Client: The target is Protein AIM7 from Saccharomycetales: MSNLYKIGTETRNKIKKFRTSTARTDSIKALSIKIEPKPSYEIIVDEDEQEELDEIEDLSELAEILPDNSPRFVLTAYPTTTKDGFKQTPLVLVYWKPMTVVSQEWKMLYAGALEMIREECGTFKLIEVSSGLEDDSDVEELREQLENC

The starting minibinder is: HSEEERAIAKAIYDKLLAPHEARQEELDEVKEKMKEVRKSGGEGAEEKMERLRKAMKRVKAVLKFIYLLMEPYMESQ

Predicted complex (target, then binder):
């Protein structure tokens, strides 16, 4: 009764592996995390989406892969260079919740899990994406937010 | 007064669900085709992707329009 959501050992291990494997990446890396519907409400990696996400080279491809009718938690490693010339690859949680999600149940379900996911991913930076990345300006806004971490 | 307004809002919202679901299914189909092209690659893959991106943009524009029609009534659901 105390825990609506479930994060299994497999998911925790995939998150840990993502964090260690992307620490020095030269390209964007993303891990798509979803909540299974009732009755389980299990938090898992979306393996179908990962097949495509593992091959992305640009932020605009997120809109082509991520769903328009459901939110996602997207753990993102985005390599950047500071103005001082230092290279870093911060981990940022991108909360994907496009305007085209009409299910109030899904909106509430993901909103309720957000704190738990942030803790499990070990990320302090959160970027909410409600635009669906439809326009080049939406993609550029996300790029700027990722670069200013 | 609020019960009658909620009933009207529900009726409008319910009428928009079917066209929204139909467009969402169309979008899912386009995205599945994009996934197949990414996996297979090959000659003509970039041209196919460009056509699919245009189709995706058209379907998303319709979905956004339907969402904007539904939005005023969503909180009453």
């Amino acid at each position: 009764m105390s825990n609506l959501y479930k994060i299994g050992t497999e998911t925790r291990n995939k998150i840990k592996k993502f964090r260690t494997s992307t620490a020095r990446t030269d390209s964007i890396k993303a891990l798509s995390i979803k909540i299974e519907p009732k009755p389980s409400y299990e938090i898992i990696v979306d393996e179908d989406e990962q097949e495509e996400l593992d091959e992305i080279e640009d932020l605009s491809e997120l809109a082509e892969i991520l769903p328009d009718n459901s939110p996602r938690f997207v753990l993102t490693a985005y390599p950047t260079t500071t103005k001082d010339g230092f290279k870093q690859t911060p981990l940022v949680l991108v909360y994907w919740k496009p305007m085209t999600v009409v299910s109030q149940e899904w909106k509430m379900l993901y909103a309720g899990a957000l704190e738990m996911i942030r803790e499990e991913c070990g990320t302090f930076k959160l970027i909410e994406v409600s635009s669906g990345l439809e326009d080049d300006s939406d993609v550029e806004e996300l790029r700027e937010q990722l670069e200013n971490c | 007064h609020s019960e009658e307004e909620r009933a009207i809002a529900k009726a409008i919202y319910d009428k928009l669900l079917a066209p929204h679901e139909a467009r969402q299914e169309e979008l899912d189909e386009v995205k599945e085709k994009m996934k197949e092209v990414r996996k297979s690659g090959g000659e003509g893959a970039e041209e196919k992707m460009e056509r699919l991106r245009k189709a995706m943009k058209r379907v998303k524009a319709v979905l956004k329009f339907i969402y904007l029609l539904m939005e005023p009534y969503m909180e009453s659901q």

Consultant: All structures and changes in binding discussed here are predictions, not measurements.

Client: What does Y13E do? Y13, in the binder's first helix, only grazes the target's V102.

Consultant: Predicted binding is essentially unchanged. E13 makes no lasting contact, and the tyrosine probably had little to lose. The starting design remains the parent.

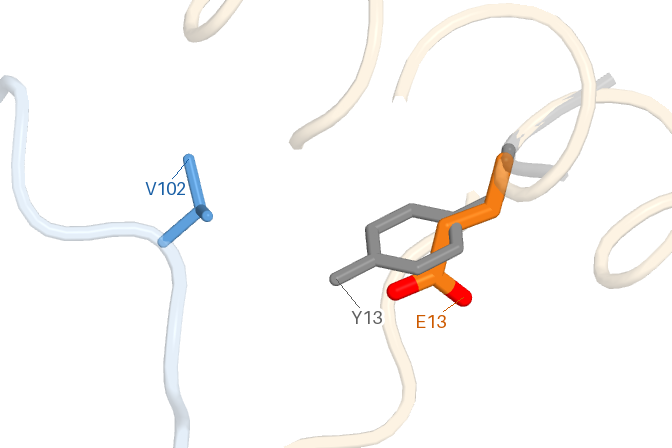
Y13E near the target's V102, with the old side chain gray, the new one orange and target residues blue. Only one of the repeated predictions is pictured each time, with dashes for its possible hydrogen bonds; the text follows the consensus of the predictions, so the two can differ.

Client: And K64R, in the second helix? The lysine just brushes the target's E134.

Consultant: The candidate comes out level in the prediction. R64 forms a salt bridge with E134, but with no evident benefit, so the lysine stays.

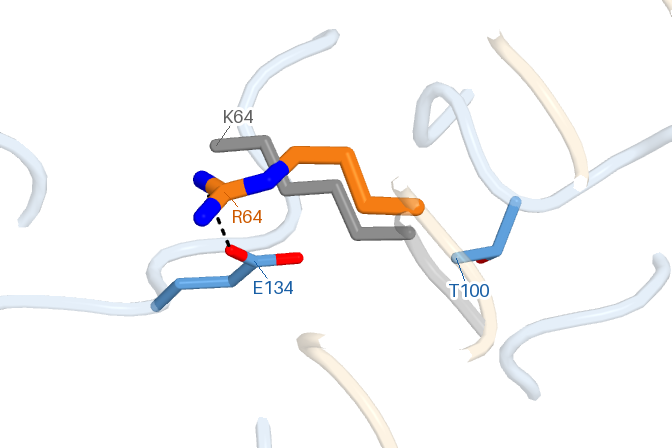
K64R with the target's T100 and E134.

Client: What about K31R? This first-helix lysine hydrogen-bonds to the target's backbone at A63 and L66, lies against E64 and pairs with D68.

Consultant: Affinity is expected to stay about the same. Arginine keeps the backbone bonds and the salt bridge, and bonds to the E64 backbone too. Either long, positive side chain seems to serve, and the parent stands.

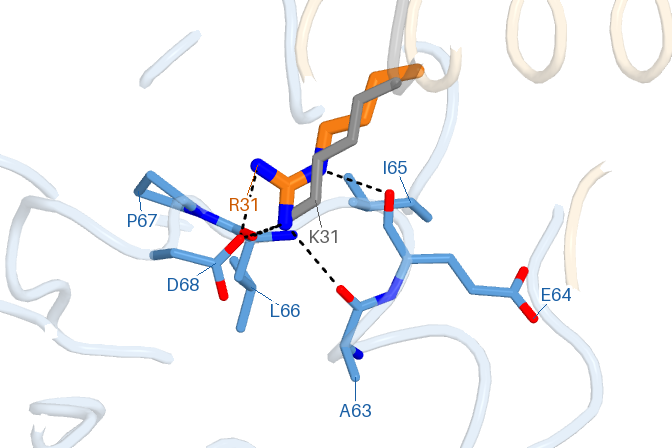
K31R beside target residues A63 through D68.

Client: H20, also in the first helix, rests on the target's V102. How does H20Y fare?

Consultant: It is predicted to bind more tightly. Y20 still rests on V102 and hydrogen-bonds to the backbone of the target's T100, which the binder's Y67 now touches too. The longer ring probably covers the valine while bringing its hydroxyl within reach of the loop. This candidate becomes the parent.

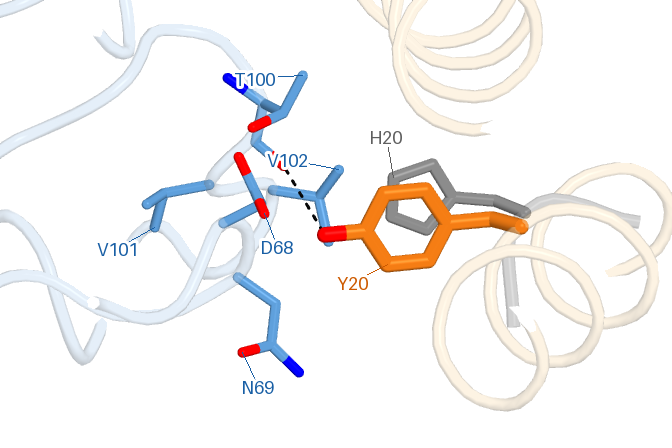
H20Y with the target's D68, N69, T100, V101 and V102.

Client: K60, in the second helix, bonds to the target's A63 backbone and forms a salt bridge with D68. What happens with K60E?

Consultant: It is predicted to weaken binding greatly, and no reliable bound arrangement emerges. Glutamate cannot donate that hydrogen bond and would likely repel D68. K60 stays.

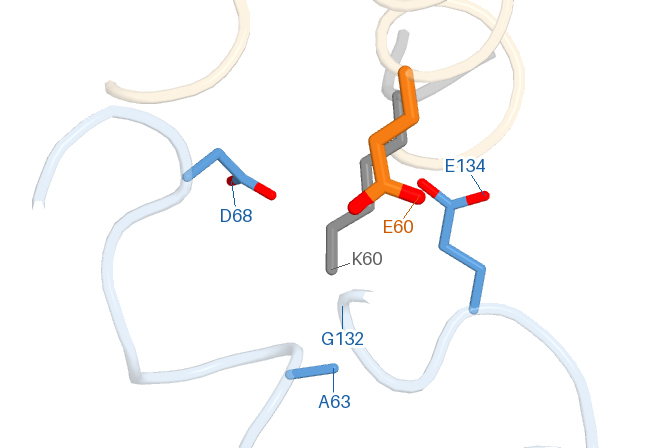
K60E with the target's A63, D68, G132 and E134.

Client: And R38M? This first-helix arginine forms salt bridges with the target's E52 and E64.

Consultant: The candidate comes out far behind in the prediction, with its placement on the target uncertain. Methionine is long but neutral, so this acidic patch presumably needs the charge. The mutation is dropped.

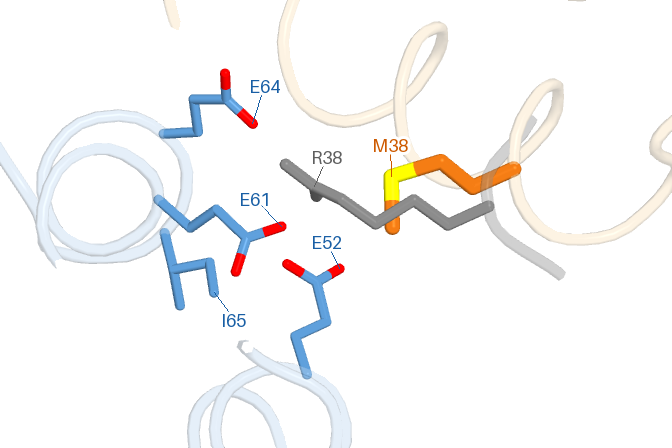
R38M among the target's E52, E61, E64 and I65.

Client: What does K64R do in the H20Y parent, where the lysine touches the target's M99 and pairs with E134?

Consultant: Again, predicted binding hardly moves. Arginine reproduces both interactions, so the two residues look interchangeable here. The parent keeps lysine.

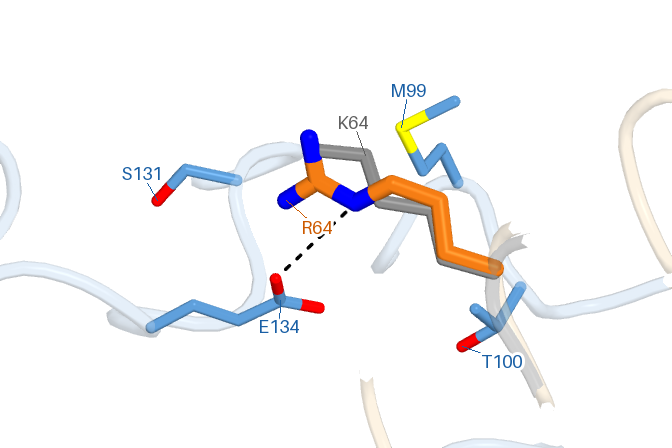
K64R with the target's M99, T100, S131 and E134.

Client: How about M34K? The methionine lies against the target's E64 from the first helix.

Consultant: This is expected to enhance affinity. K34 forms a salt bridge with E64, plausibly a better match for a carboxylate than a nonpolar chain. Elsewhere, the binder's Y13 settles on V102, and Y20 gains contact with N69 and a bond to the V102 backbone, while K31 lets go of A63, E64 and D68. The new parent carries H20Y+M34K.

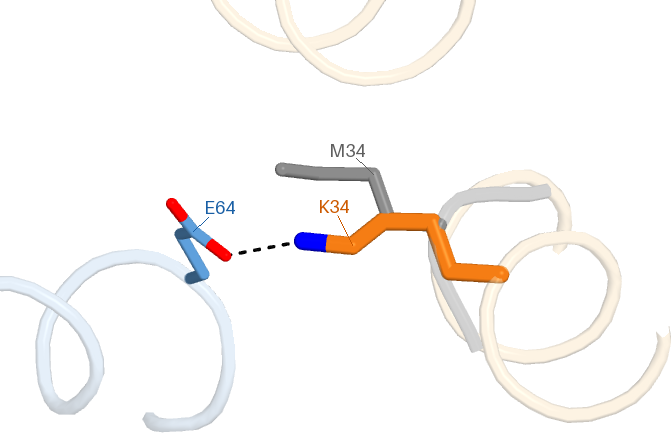
M34K beside the target's E64.

Client: What if K34Q replaces that lysine, now paired with the target's E64?

Consultant: The candidate is predicted to bind much more weakly. Q34 scarcely reaches E64, and the recent gains at the binder's Y13 and Y20 disappear, although its K31 and R38 recover salt bridges with D68 and E64. Polarity alone apparently cannot replace the charge, so K34 stays.

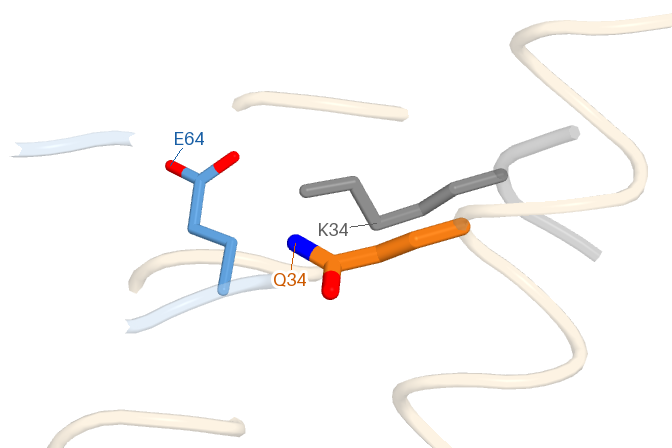
K34Q beside the target's E64.

Client: And K34E, at the same lysine facing the target's E64?

Consultant: It is expected to reduce affinity sharply, and no dependable complex is modelled. Like charges would face each other, which fits a preference for a positive residue here. The parent is unchanged.

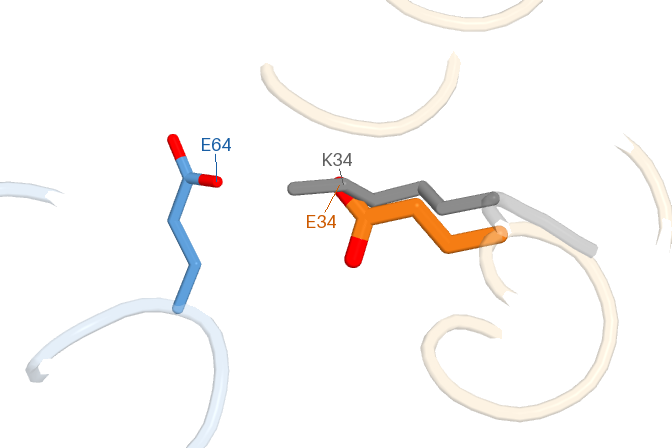
K34E beside the target's E64.

Client: What about Q24I? This first-helix glutamine touches the target's P67 and N69 and bonds to the backbone of D68 and N69.

Consultant: It comes out ahead in the prediction. I24 sits against D68 and N69 without those hydrogen bonds. The binder also loses Y13's contact with V102, Y20's bond to the V102 backbone and E21's bond to N69, so the contacts alone do not explain the gain. Perhaps isoleucine fits the loop closely and costs less to bury than an amide. The parent now carries H20Y+Q24I+M34K.

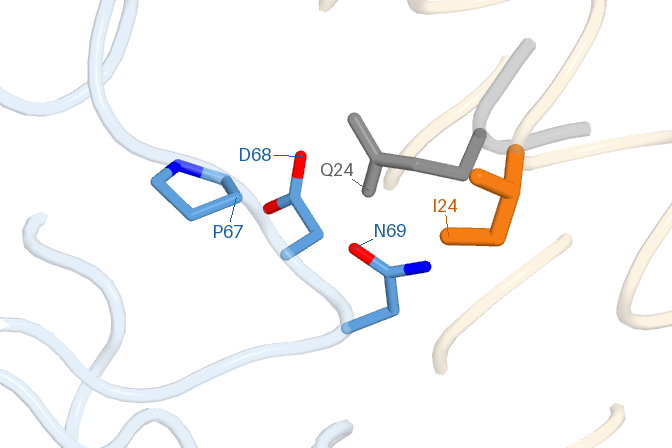
Q24I with the target's P67, D68 and N69.

Client: Y67, in the second helix, covers the target's M99, T100 and V102. What does Y67A do?

Consultant: Predicted affinity holds about steady. A67 touches only T100, while the binder's Y13 bonds to the V102 backbone and its K31 and K35 pair with D68 and D48. Those gains may offset the missing ring, or the ring may contribute little. The mutation is not carried forward.

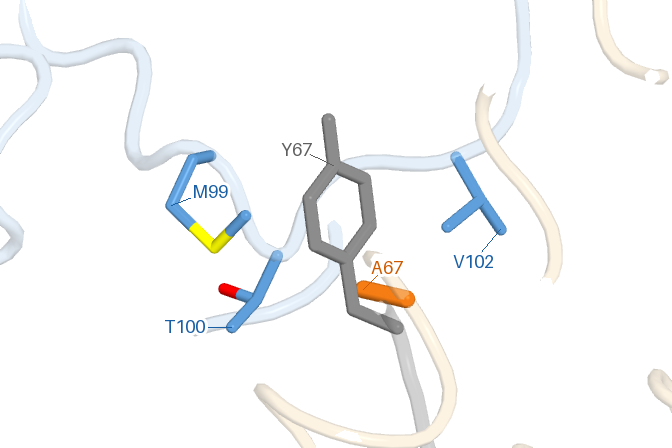
Y67A with the target's M99, T100 and V102.

Client: And Y20E? The tyrosine lies on the target's N69 and V102 and bonds to the T100 backbone.

Consultant: This is predicted to weaken binding severely, leaving no trustworthy placement. Glutamate lacks both the ring and the hydroxyl, and probably puts a charge against nonpolar V102. Y20 stays.

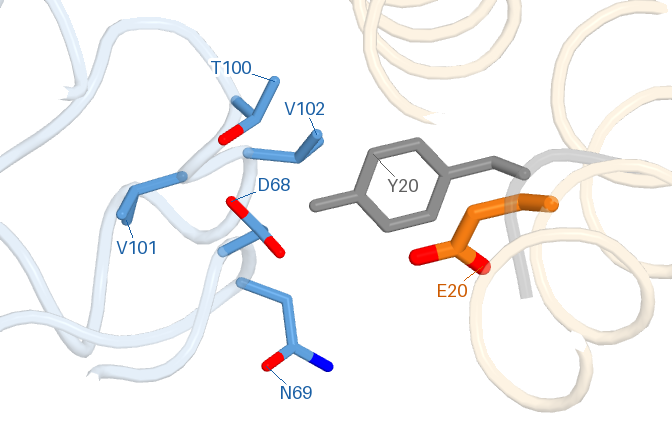
Y20E with the target's D68, N69, T100, V101 and V102.

Client: How does M74K fare? This methionine, late in the second helix, also touches the target's V102.

Consultant: The prediction puts it level with the parent, which stands. K74 leaves V102 and only skims the target's Q104, suggesting that this peripheral contact is dispensable.

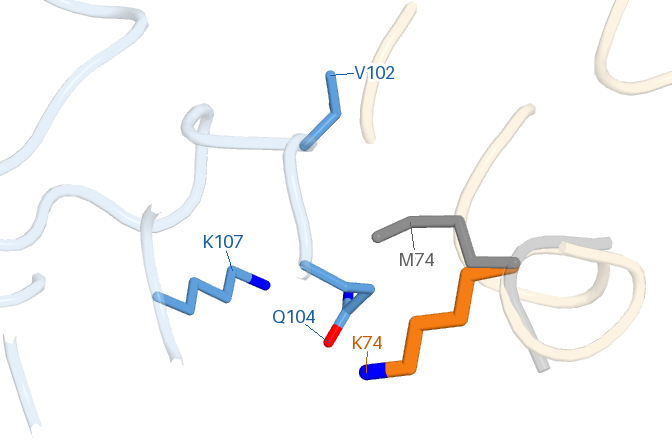
M74K with the target's V102, Q104 and K107.

Client: What about Y13W, where the tyrosine is only faintly in contact with the target's V102?

Consultant: No real change in affinity is expected. W13 does lean on V102, but the binder's Y67 loses its hold there, so one contact may simply replace another. The parent keeps Y13.

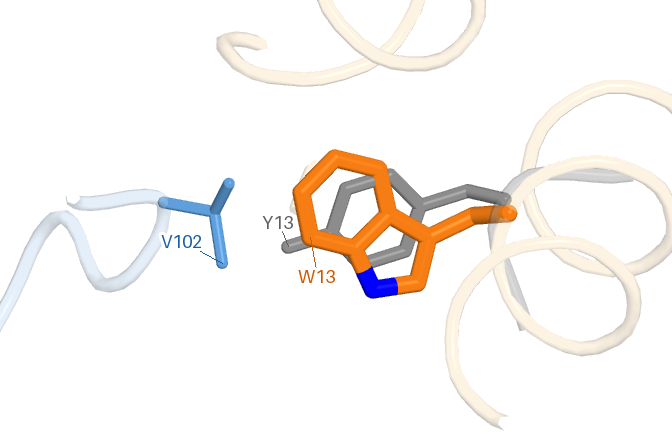
Y13W near the target's V102.

Client: And K31A? In this parent, the lysine hydrogen-bonds to the backbone of the target's L66.

Consultant: It is predicted to bind far more weakly. A31 has no stable contact, and the binder's R53 no longer lies against E64. Since arginine was tolerated earlier, the position probably needs a long hydrogen-bond donor to reach the backbone. K31 stays.

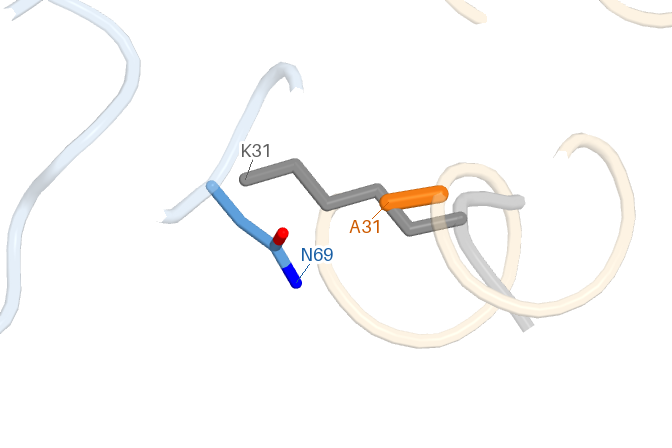
K31A with the target's N69, the old binder overlaid on the new pose.

Client: L27 sits against the target's D68 from the first helix. What happens with L27Y?

Consultant: It falls far behind in the prediction and is dropped. Y27 bonds to the target's A63 backbone, the binder's K31 switches its backbone bond from L66 to I65, and Y20 loses N69. The bulky ring likely disturbs the fit along this loop, outweighing its new bond.

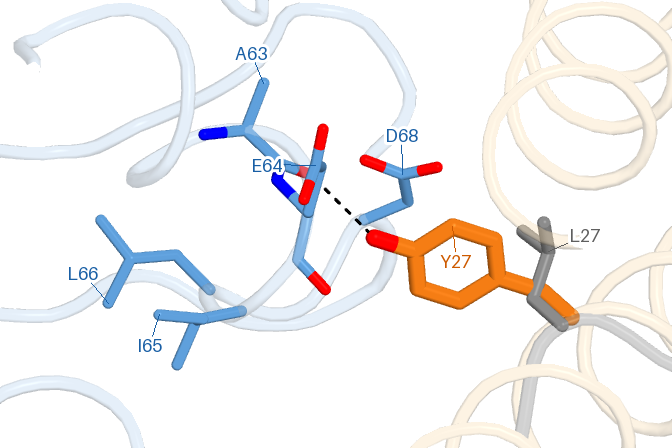
L27Y with the target's A63, E64, I65, L66 and D68.

Client: And L63Q? This second-helix leucine contacts the target's D68 and T100.

Consultant: A large reduction in affinity is expected, with no convincing bound arrangement. The leucine probably provides nonpolar filling between the two target loops, which an amide supplies poorly. L63 stays.

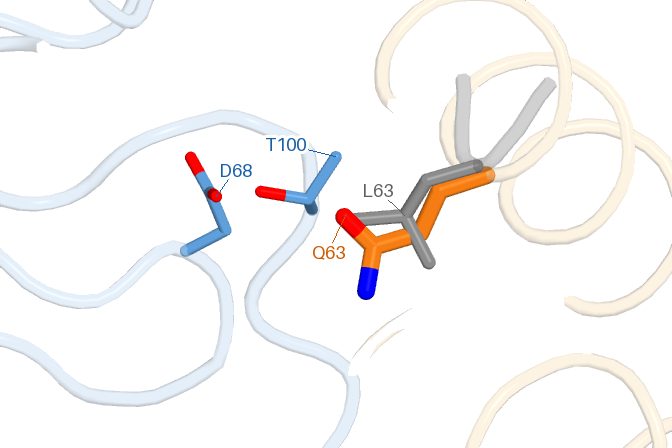
L63Q with the target's D68 and T100.

Client: What does I24L do, given that the isoleucine rests on the target's D68 and N69?

Consultant: It is predicted to bind more weakly. L24 keeps N69 but loses D68, and the binder's Y20 slips off N69. The isomers are similarly nonpolar, so isoleucine's branch close to the backbone probably gives the better shape. I24 stays.

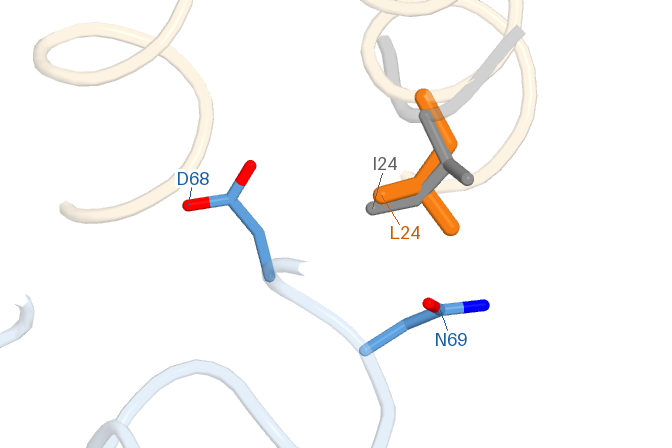
I24L with the target's D68 and N69.

Client: Which design is best overall?

Consultant: The one carrying H20Y+Q24I+M34K, which is predicted to bind much more tightly than the start, with a confidently modelled interface: HSEEERAIAKAIYDKLLAPYEARIEELDEVKEKKKEVRKSGGEGAEEKMERLRKAMKRVKAVLKFIYLLMEPYMESQ

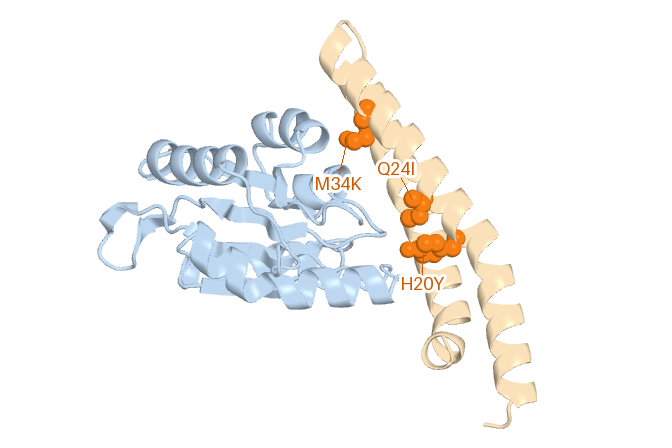
The final complex, with the target pale blue, the binder pale orange and side chains that differ from the start as orange spheres.

Client: So what does this target want from a binder?

Consultant: The predictions favor positive side chains facing its acidic surface: the binder's K34 at the target's E64, R38 at E52 and K60 at D68. Binder position 31 suits lysine or arginine, which can reach the L66 backbone.

They also favor well-fitted packing against the target's loops: the binder's Y20 on N69 and V102, bonding to the T100 backbone, I24 on D68 and N69, L27 on D68, and L63 between D68 and T100. Binder positions 13, 64, 67 and 74 tolerate the mutations tried, without predicted gain.

They argue against glutamate at binder positions 20, 34 and 60, removing the charge at 34 or 38, shortening 31, a bulky ring at 27, a polar residue at 63, and leucine in place of isoleucine at 24.